Researcher: The target is O-acetyl-ADP-ribose deacetylase.
Target sequence: MQRIRIVKGDITTLKVDAVVNAANERMLGGGGVDGAIHQAAGPKLLAACEQVPTVAPEVRCPTGEARITPGFNLPANWVIHTVGPVWHGGQQGEAGKLAKCYQSCLSLAFEHDIRSVAFPAISCGVYRFPPQQAAEIARRETEKFLAKNDSVDEVLFVAFEPSMVEVMEQVAESSNL
Starting binder sequence, the first template: MPEGRTEEWYIENLELHAEALAKLAEEIREFESEEWPPLLRRAFERRMQRFEERMREFEEFLQ

Structure prediction before any mutation:
Amino acid sequence: MQRIRIVKGDITTLKVDAVVNAANERMLGGGGVDGAIHQAAGPKLLAACEQVPTVAPEVRCPTGEARITPGFNLPANWVIHTVGPVWHGGQQGEAGKLAKCYQSCLSLAFEHDIRSVAFPAISCGVYRFPPQQAAEIARRETEKFLAKNDSVDEVLFVAFEPSMVEVMEQVAESSNL
Amino acid sequence: MPEGRTEEWYIENLELHAEALAKLAEEIREFESEEWPPLLRRAFERRMQRFEERMREFEEFLQ
């Protein structure tokens, strides 16, 4: 019945069709969940990312967009790489760009017949997007997509930190009526 | 009928499936020599099955 789930844990261990990677615009690895995904997937993931064409100097995936690769050594079949905004106070279109990340990822999931997809808390680490606002955007965009789309069966919002899980759960409770 | 699906919903949903199949066919041609083809071929086959199911549902809706 519930097509959206909140999961506490390590996204790199999930057996789903796709995991979403919180990448940077170069797509060549980084810290946080990006580093963990690259480490778990093995070196072929970086090689695949290197093959993604640049669309501007040092940009393979503009903020708000997404790109897809195989999952390689991950339990997941695919990785969807997206680039969330850096938080600069909320007046530079950050909310709209984060919303576009979810739209772009879910569009790719539909196009590749991905039936289960796991999202980290995009932009909530070193990019410093306020967690409650980020969780509200994630859930809103996912609910909009699922209302129109019958192909994706399950969307997981995954966080390693208990505090982020609590935020996701509070947002879920506030949207239920 | 479940969930209040309309004739327009079925038409739009079938169009989305057809578009996804076309995109997967293009990608299969583009990535033929690498680790992508098994994943893309599986996605195409599963999408085709879902498309056929939706076509049958639409035919029943129209009766």

Modeller: Everything said here about structure and binding comes from computed models, and none of it has been measured.

Researcher: Start with L to K at position 39 of the binder. Does this design still hold onto the target as well as before?

Modeller: No, it is predicted to hold on far less well. In the template, L39 sits on the binder's second helix and packs against the target's P70, N77 and W78. The model gives no reliable placement for K39, so its new contacts can't be read. A likely reason is that lysine brings a charge to a spot where a greasy side chain was covering a proline and a tryptophan. The template stays as it was, as it does whenever a design ranks below it.

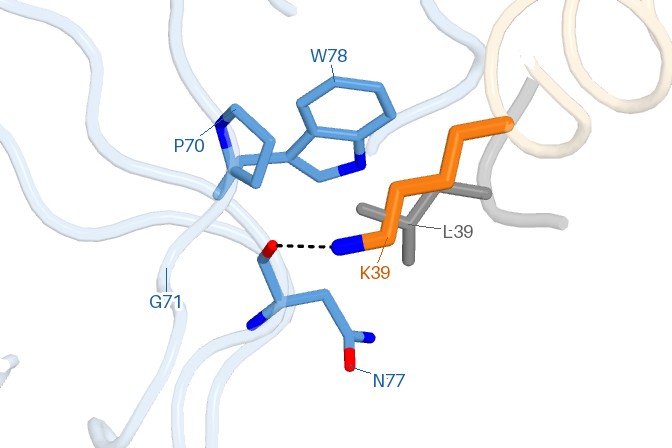
L to K at position 39, beside the target's P70, G71, N77 and W78, with the old side chain in gray, the new one in orange and the target's residues in blue. Throughout, dashed lines are the polar contacts of just the one model drawn; a bond that most other predictions lack is treated as absent in the text.

Researcher: Next, E to V at position 27. Does it give the target a stronger partner than the template?

Modeller: No, a weaker one, by prediction. E27, on the binder's first helix, hydrogen-bonds to the target's H112 and packs against it. V27 isn't placed with any confidence. Valine has no polar group in its side chain, so it cannot make that hydrogen bond, which probably explains the drop.

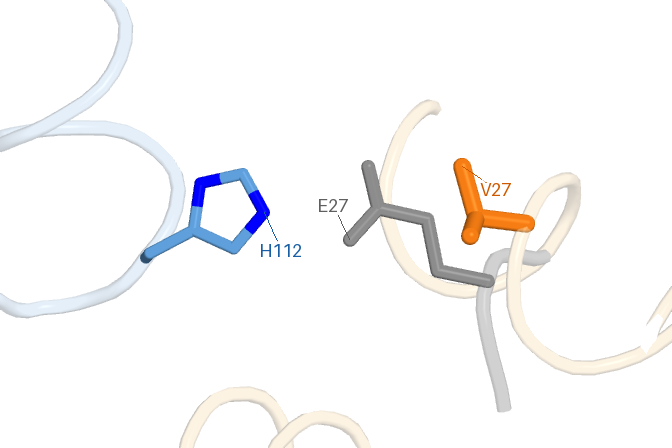
E to V at position 27, beside the target's H112.

Researcher: Now R to P at position 47. Could that cost the binder some of its grip?

Modeller: Yes, the predicted grip loosens badly. R47, on the second helix, does several jobs in the template: a salt bridge with the target's D113, hydrogen bonds to S151 and to the backbone of F110, and packing against F110 and D113. Proline can offer neither the charge nor the hydrogen bonds, and it tends to disrupt helices. Either could be responsible, and with P47 poorly resolved the model can't separate them.

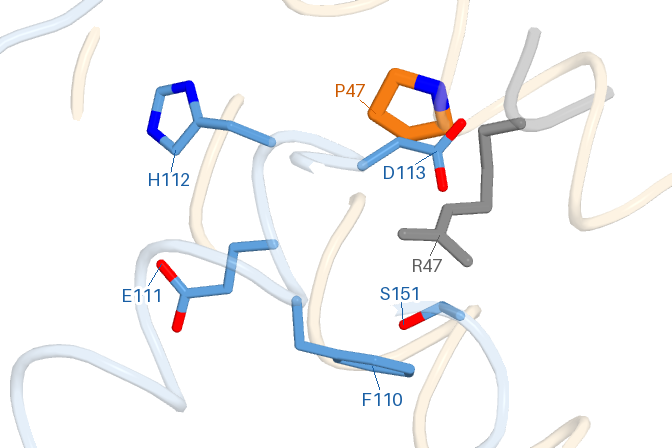
R to P at position 47, beside the target's F110, E111, H112, D113 and S151.

Researcher: I need a binder at least as good as the template. Does L to Y at position 16 clear that bar?

Modeller: No, it is predicted to fall short. L16, on the first helix, packs against the target's F110. Tyrosine is aromatic too, so it might seem a natural partner for F110, but the model finds no dependable position for it. My inference is that the larger, partly polar side chain fits this spot less well than leucine.

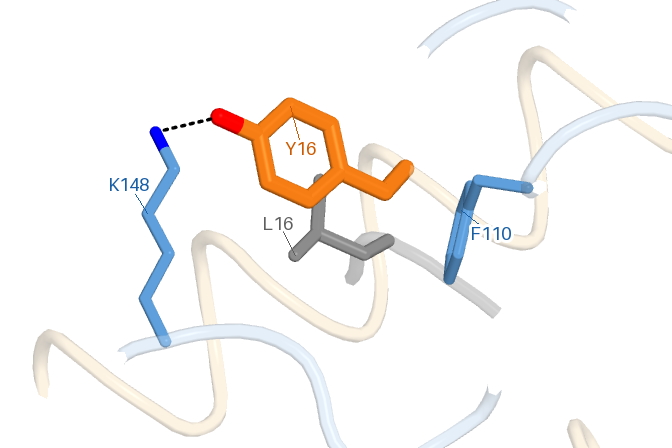
L to Y at position 16, beside the target's F110 and K148.

Researcher: Take L to S at position 24. Does this design hold onto the target as well as the template?

Modeller: No, far less well in the prediction. L24 is on the first helix and packs against the target's H112. Serine is small and polar, so it probably gives up most of that packing surface. The pose of S24 itself is too uncertain to interpret.

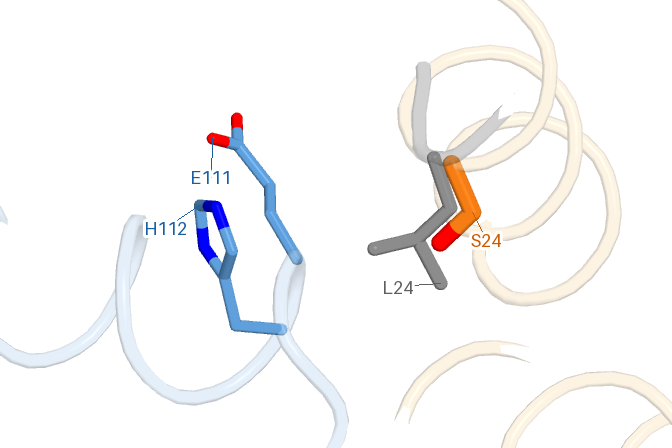
L to S at position 24, laid onto the earlier design's pose, beside the target's E111 and H112.

Researcher: Back to position 27, this time E to T. Is the result a stronger partner for the target?

Modeller: No, a weaker one, again by prediction. T27 makes no lasting contact with the target, so both the hydrogen bond and the packing on H112 disappear. Threonine is polar but shorter than glutamate and uncharged, which may be why it doesn't stand in. Elsewhere, the binder's A20 gains contact with the target's E111 and R46 with D113, while W9 loses D150 and W36 loses I68.

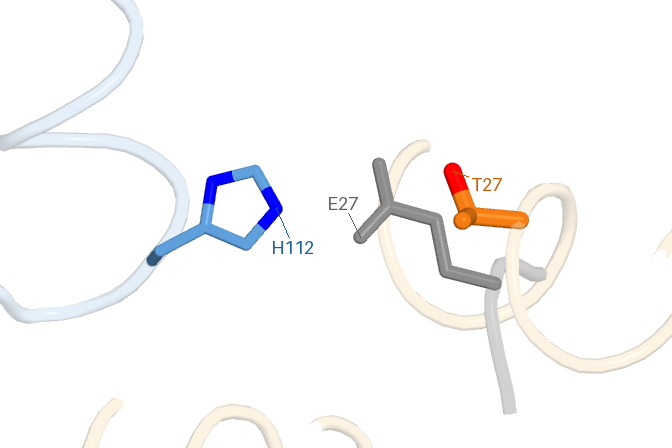
E to T at position 27, beside the target's H112.

Researcher: And position 39 again, with L to A. Could this substitution loosen the grip?

Modeller: Yes, the grip is expected to loosen a great deal. Alanine is nonpolar like leucine, so charge can't be the issue here. It is much smaller, though, and probably leaves P70, N77 and W78 poorly covered. The model doesn't settle on a pose for A39, so that remains an inference.

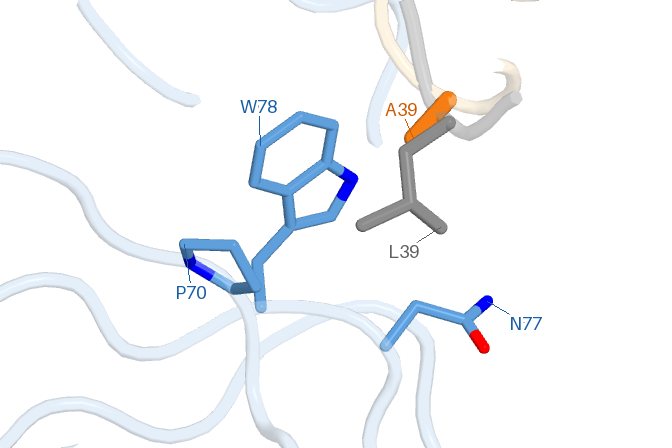
L to A at position 39, beside the target's P70, N77 and W78.

Researcher: At position 47, consider R to K. Does this design match the template or better?

Modeller: It surpasses it, by prediction. K47 keeps the salt bridge with the target's D113 and the hydrogen bond to the backbone of F110, but gives up the hydrogen bond to S151 and the packing on F110. Keeping the positive charge beside D113 fits the result. Why lysine should beat arginine is less clear, although A20 now packs against E111 and R46 against D113. K47 becomes part of the template.

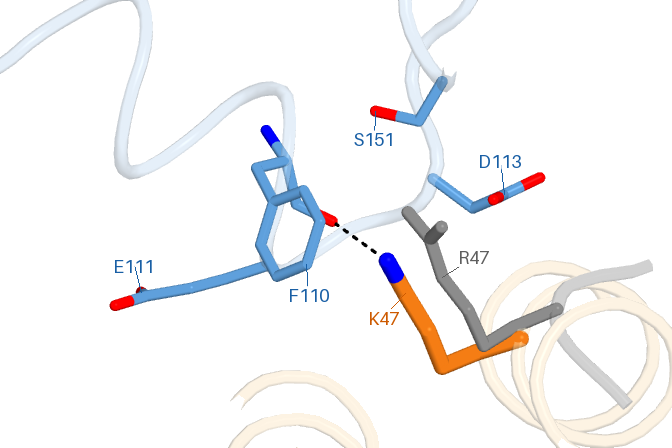
R to K at position 47, beside the target's F110, E111, D113 and S151.

Researcher: With K47 in the template, try W to F at position 36. Does the binder still hold on as well?

Modeller: No, less well, according to the model. W36, at the start of the second helix, packs against the target's T69, P70 and W78, and F36 touches the same three residues. Phenylalanine is smaller, so it probably covers them less fully. The binder's neighboring E35 also loses its contact with P70.

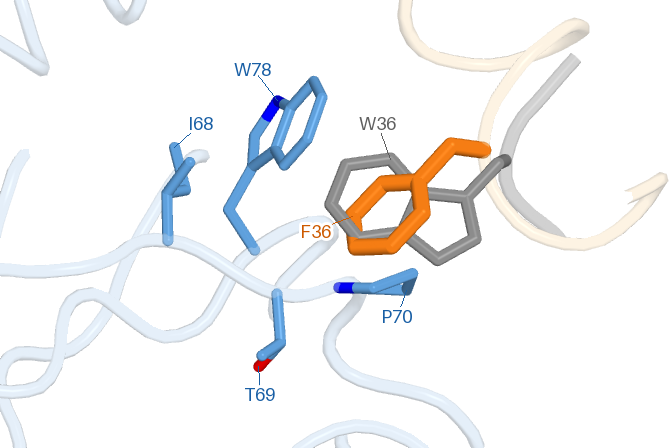
W to F at position 36, beside the target's I68, T69, P70 and W78.

Researcher: L to A at position 39 was tested before K47 came in. On the new template, does it make a stronger partner?

Modeller: No, a much weaker one is predicted. This time A39 is resolved: it still packs against W78 but no longer reaches P70 or N77. Around it, E35 loses P70 and W36 loses W78. That supports the earlier inference that alanine is too small here.

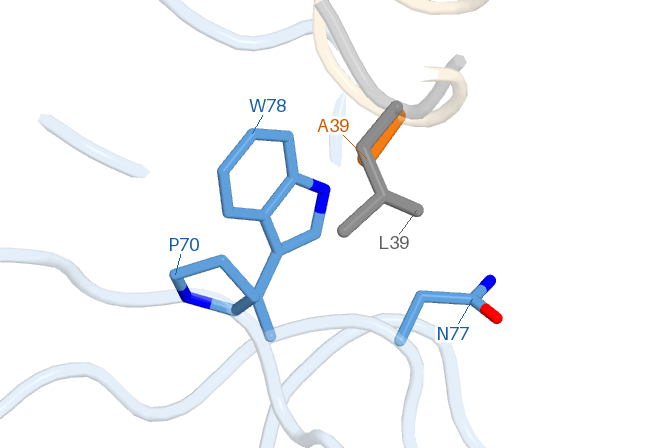
L to A at position 39 on the newer template, beside the target's P70, N77 and W78.

Researcher: R to Y at position 50. Could this cost the binder any grip?

Modeller: Yes, the predicted grip loosens. R50, on the second helix, hydrogen-bonds to the backbone of the target's D150 and packs against S151, though it also sits near R115, which has the same charge. Y50 removes that clash of charges, and it hydrogen-bonds to D150 and packs on D150 and S151. Even so, the design ranks lower. One possible reason is the loss of a positive charge near acidic D150; the salt bridge between K47 and D113 is gone as well.

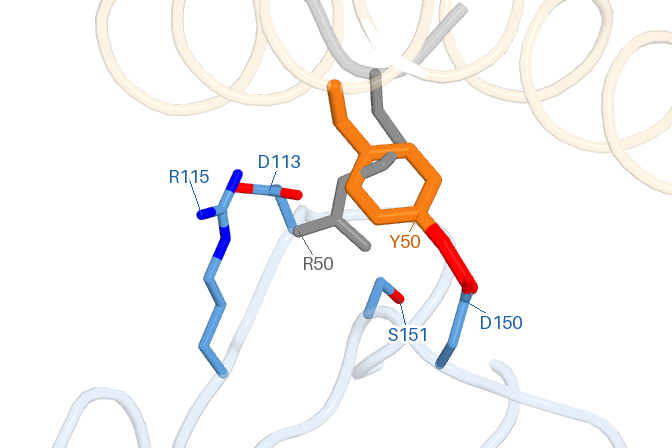
R to Y at position 50, beside the target's D113, R115, D150 and S151.

Researcher: What about A to Y at position 20? Is it at least as good as the template?

Modeller: No, it falls far short in the prediction. A20, on the first helix, packs against the target's E111. Y20 keeps that contact and adds F110, but K47 loses its salt bridge with D113, and the binder's E27 ends up near E111, which carries the same charge. The likely reason is that the bulk of tyrosine disturbs better contacts nearby.

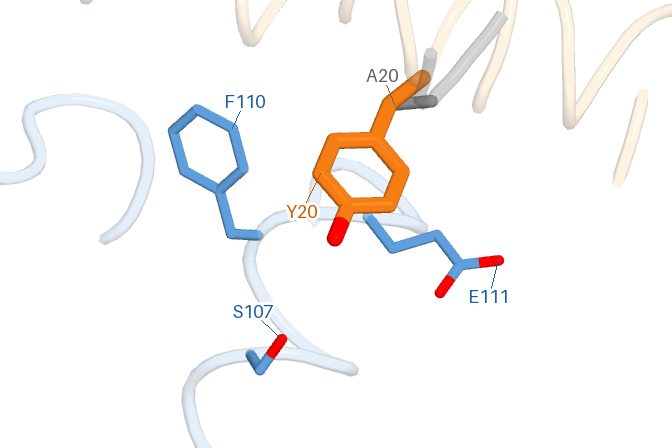
A to Y at position 20, beside the target's S107, F110 and E111.

Researcher: Then E to M at position 34. Does this design keep its hold on the target?

Modeller: Not fully; it is predicted to hold on less well. E34 lies in the loop between the helices, only just within reach of the target's K44. M34 makes an equally marginal contact with the target's Q51. Losing a negative charge near a lysine may matter a little. E35 also loses P70 and F72, and W36 loses W78.

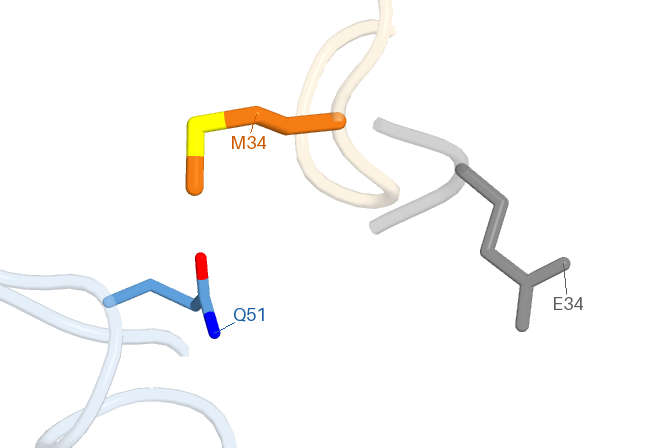
E to M at position 34, with the old binder laid onto the new pose, beside the target's Q51.

Researcher: Position 20 again, with the smaller change A to V. Does that produce a stronger partner?

Modeller: No, a far weaker one, as modelled. V20 packs against both F110 and E111, and K47 gains a hydrogen bond to S151. Against that, L24 loses H112 and L40 loses W78. Even this modest increase in size seems to be poorly tolerated.

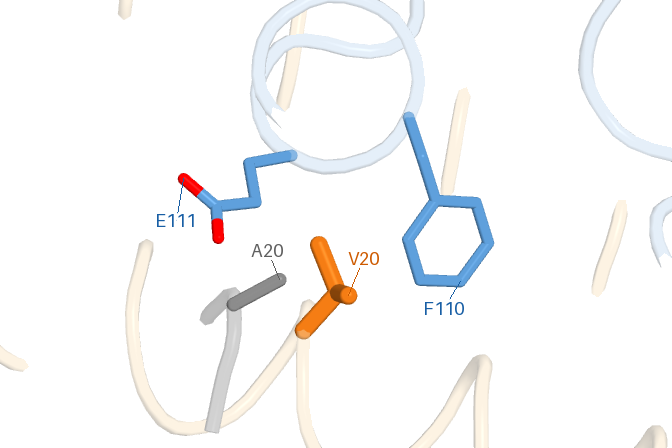
A to V at position 20, beside the target's F110 and E111.

Researcher: H to M at position 17. Could it weaken the grip?

Modeller: No, the grip is predicted to tighten. H17, on the first helix, packs against the target's F110, and M17 does the same. Methionine is nonpolar and flexible, which plausibly suits an aromatic neighbor better than histidine does. E35 loses its contact with P70, evidently at no net cost. M17 joins K47 in the template.

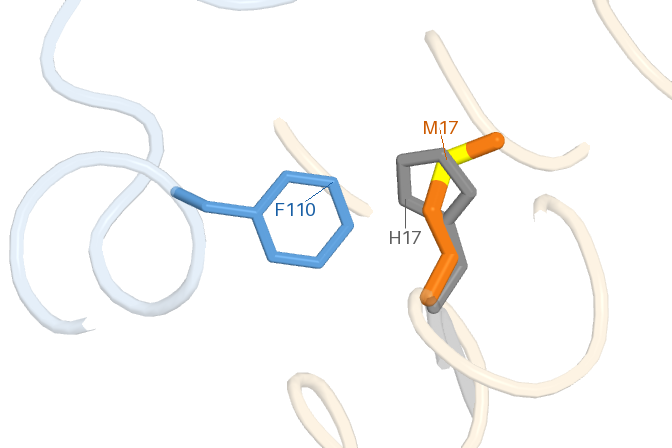
H to M at position 17, beside the target's F110.

Researcher: On that template, does R to F at position 54 clear the bar?

Modeller: No, it falls short in the prediction. R54, on the second helix, forms a salt bridge with the target's D150, while F54 finds no stable partner. R50 takes up a salt bridge with D150 and E35 regains P70, but M17 loses F110. Swapping a positive charge for a greasy ring beside an acidic residue is the probable fault.

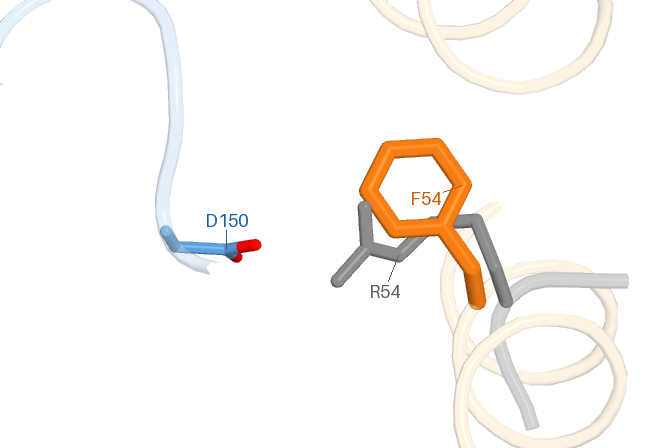
R to F at position 54, beside the target's D150.

Researcher: F to M at position 31. Does the binder hold on as well as before?

Modeller: No, less well, by prediction. F31 is in the loop and has no steady contact with the target, and neither does M31. The contacts don't explain this result.

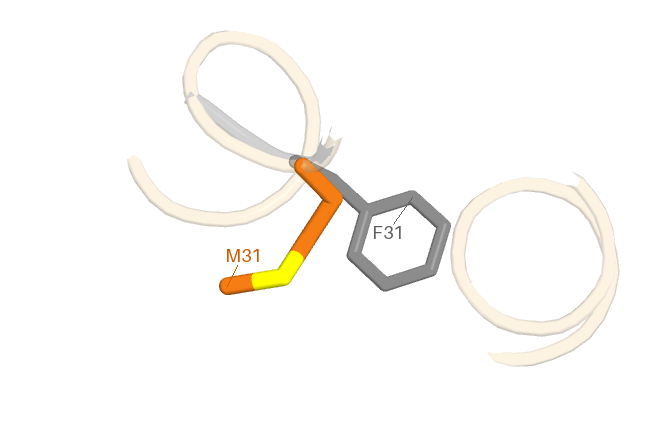
F to M at position 31, with no target residue close enough to be drawn.

Researcher: And A to F at position 20. Is that a stronger partner?

Modeller: No, a weaker one is predicted. F20 packs against F110 and E111, and E35 regains P70. However, E27 loses its hydrogen bond to H112 and sits near the like-charged E111. As with tyrosine and valine, the added contact with F110 doesn't seem to repay the extra bulk.

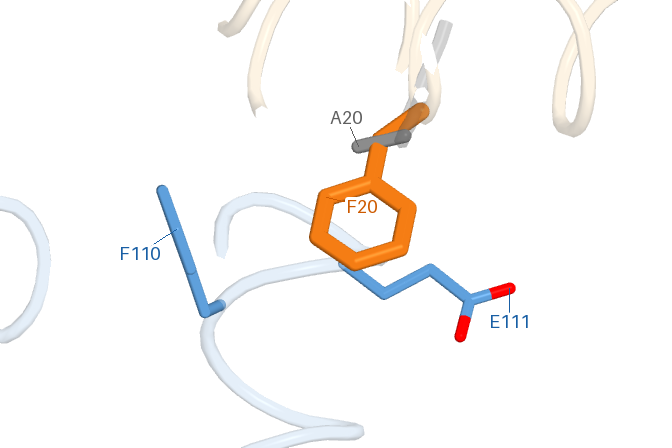
A to F at position 20, beside the target's F110 and E111.

Researcher: Which design is the overall best?

Modeller: The template carrying K47 and M17. It is predicted to be far better than the starting design, and each of the two substitutions ranked better when it was added.
Best design sequence: MPEGRTEEWYIENLELMAEALAKLAEEIREFESEEWPPLLRRAFERKMQRFEERMREFEEFLQ

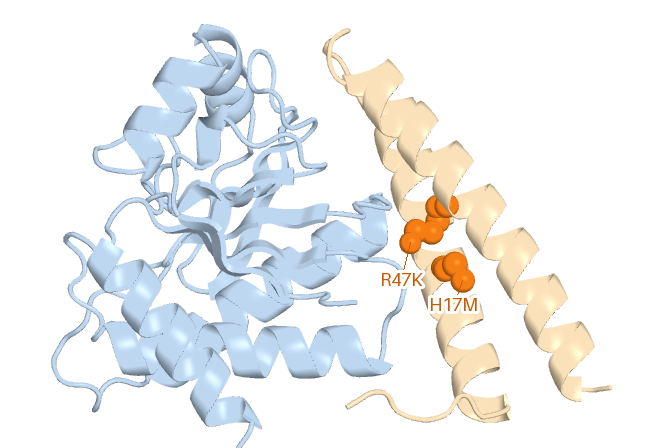
The whole complex of the best design, target in pale blue and binder in pale orange, with the side chains that differ from the start shown as orange spheres.

Researcher: So what does this target want from a binder?

Modeller: The predictions favor a greasy patch flanked by well-placed charges. Around the target's P70, N77 and W78, keep leucine at position 39 and tryptophan at 36; lysine or alanine at 39 is heavily penalized, and even phenylalanine at 36 loses ground. Around F110 and H112, keep leucine at 16 and 24, and prefer methionine to histidine at 17.

Position 20 should stay small, since valine, phenylalanine and tyrosine all rank lower despite touching more of the target. Position 27 favors glutamate, which hydrogen-bonds to H112; neither valine nor threonine replaces it.

For the acidic residues, place positive charges: lysine at 47 for D113, and arginine at 50 and 54 near D150. Avoid proline at 47, whether the harm comes from lost charge or a disturbed helix. Keeping glutamate at 34, near K44, is a more tentative lesson, and the preference for phenylalanine at 31 remains unexplained.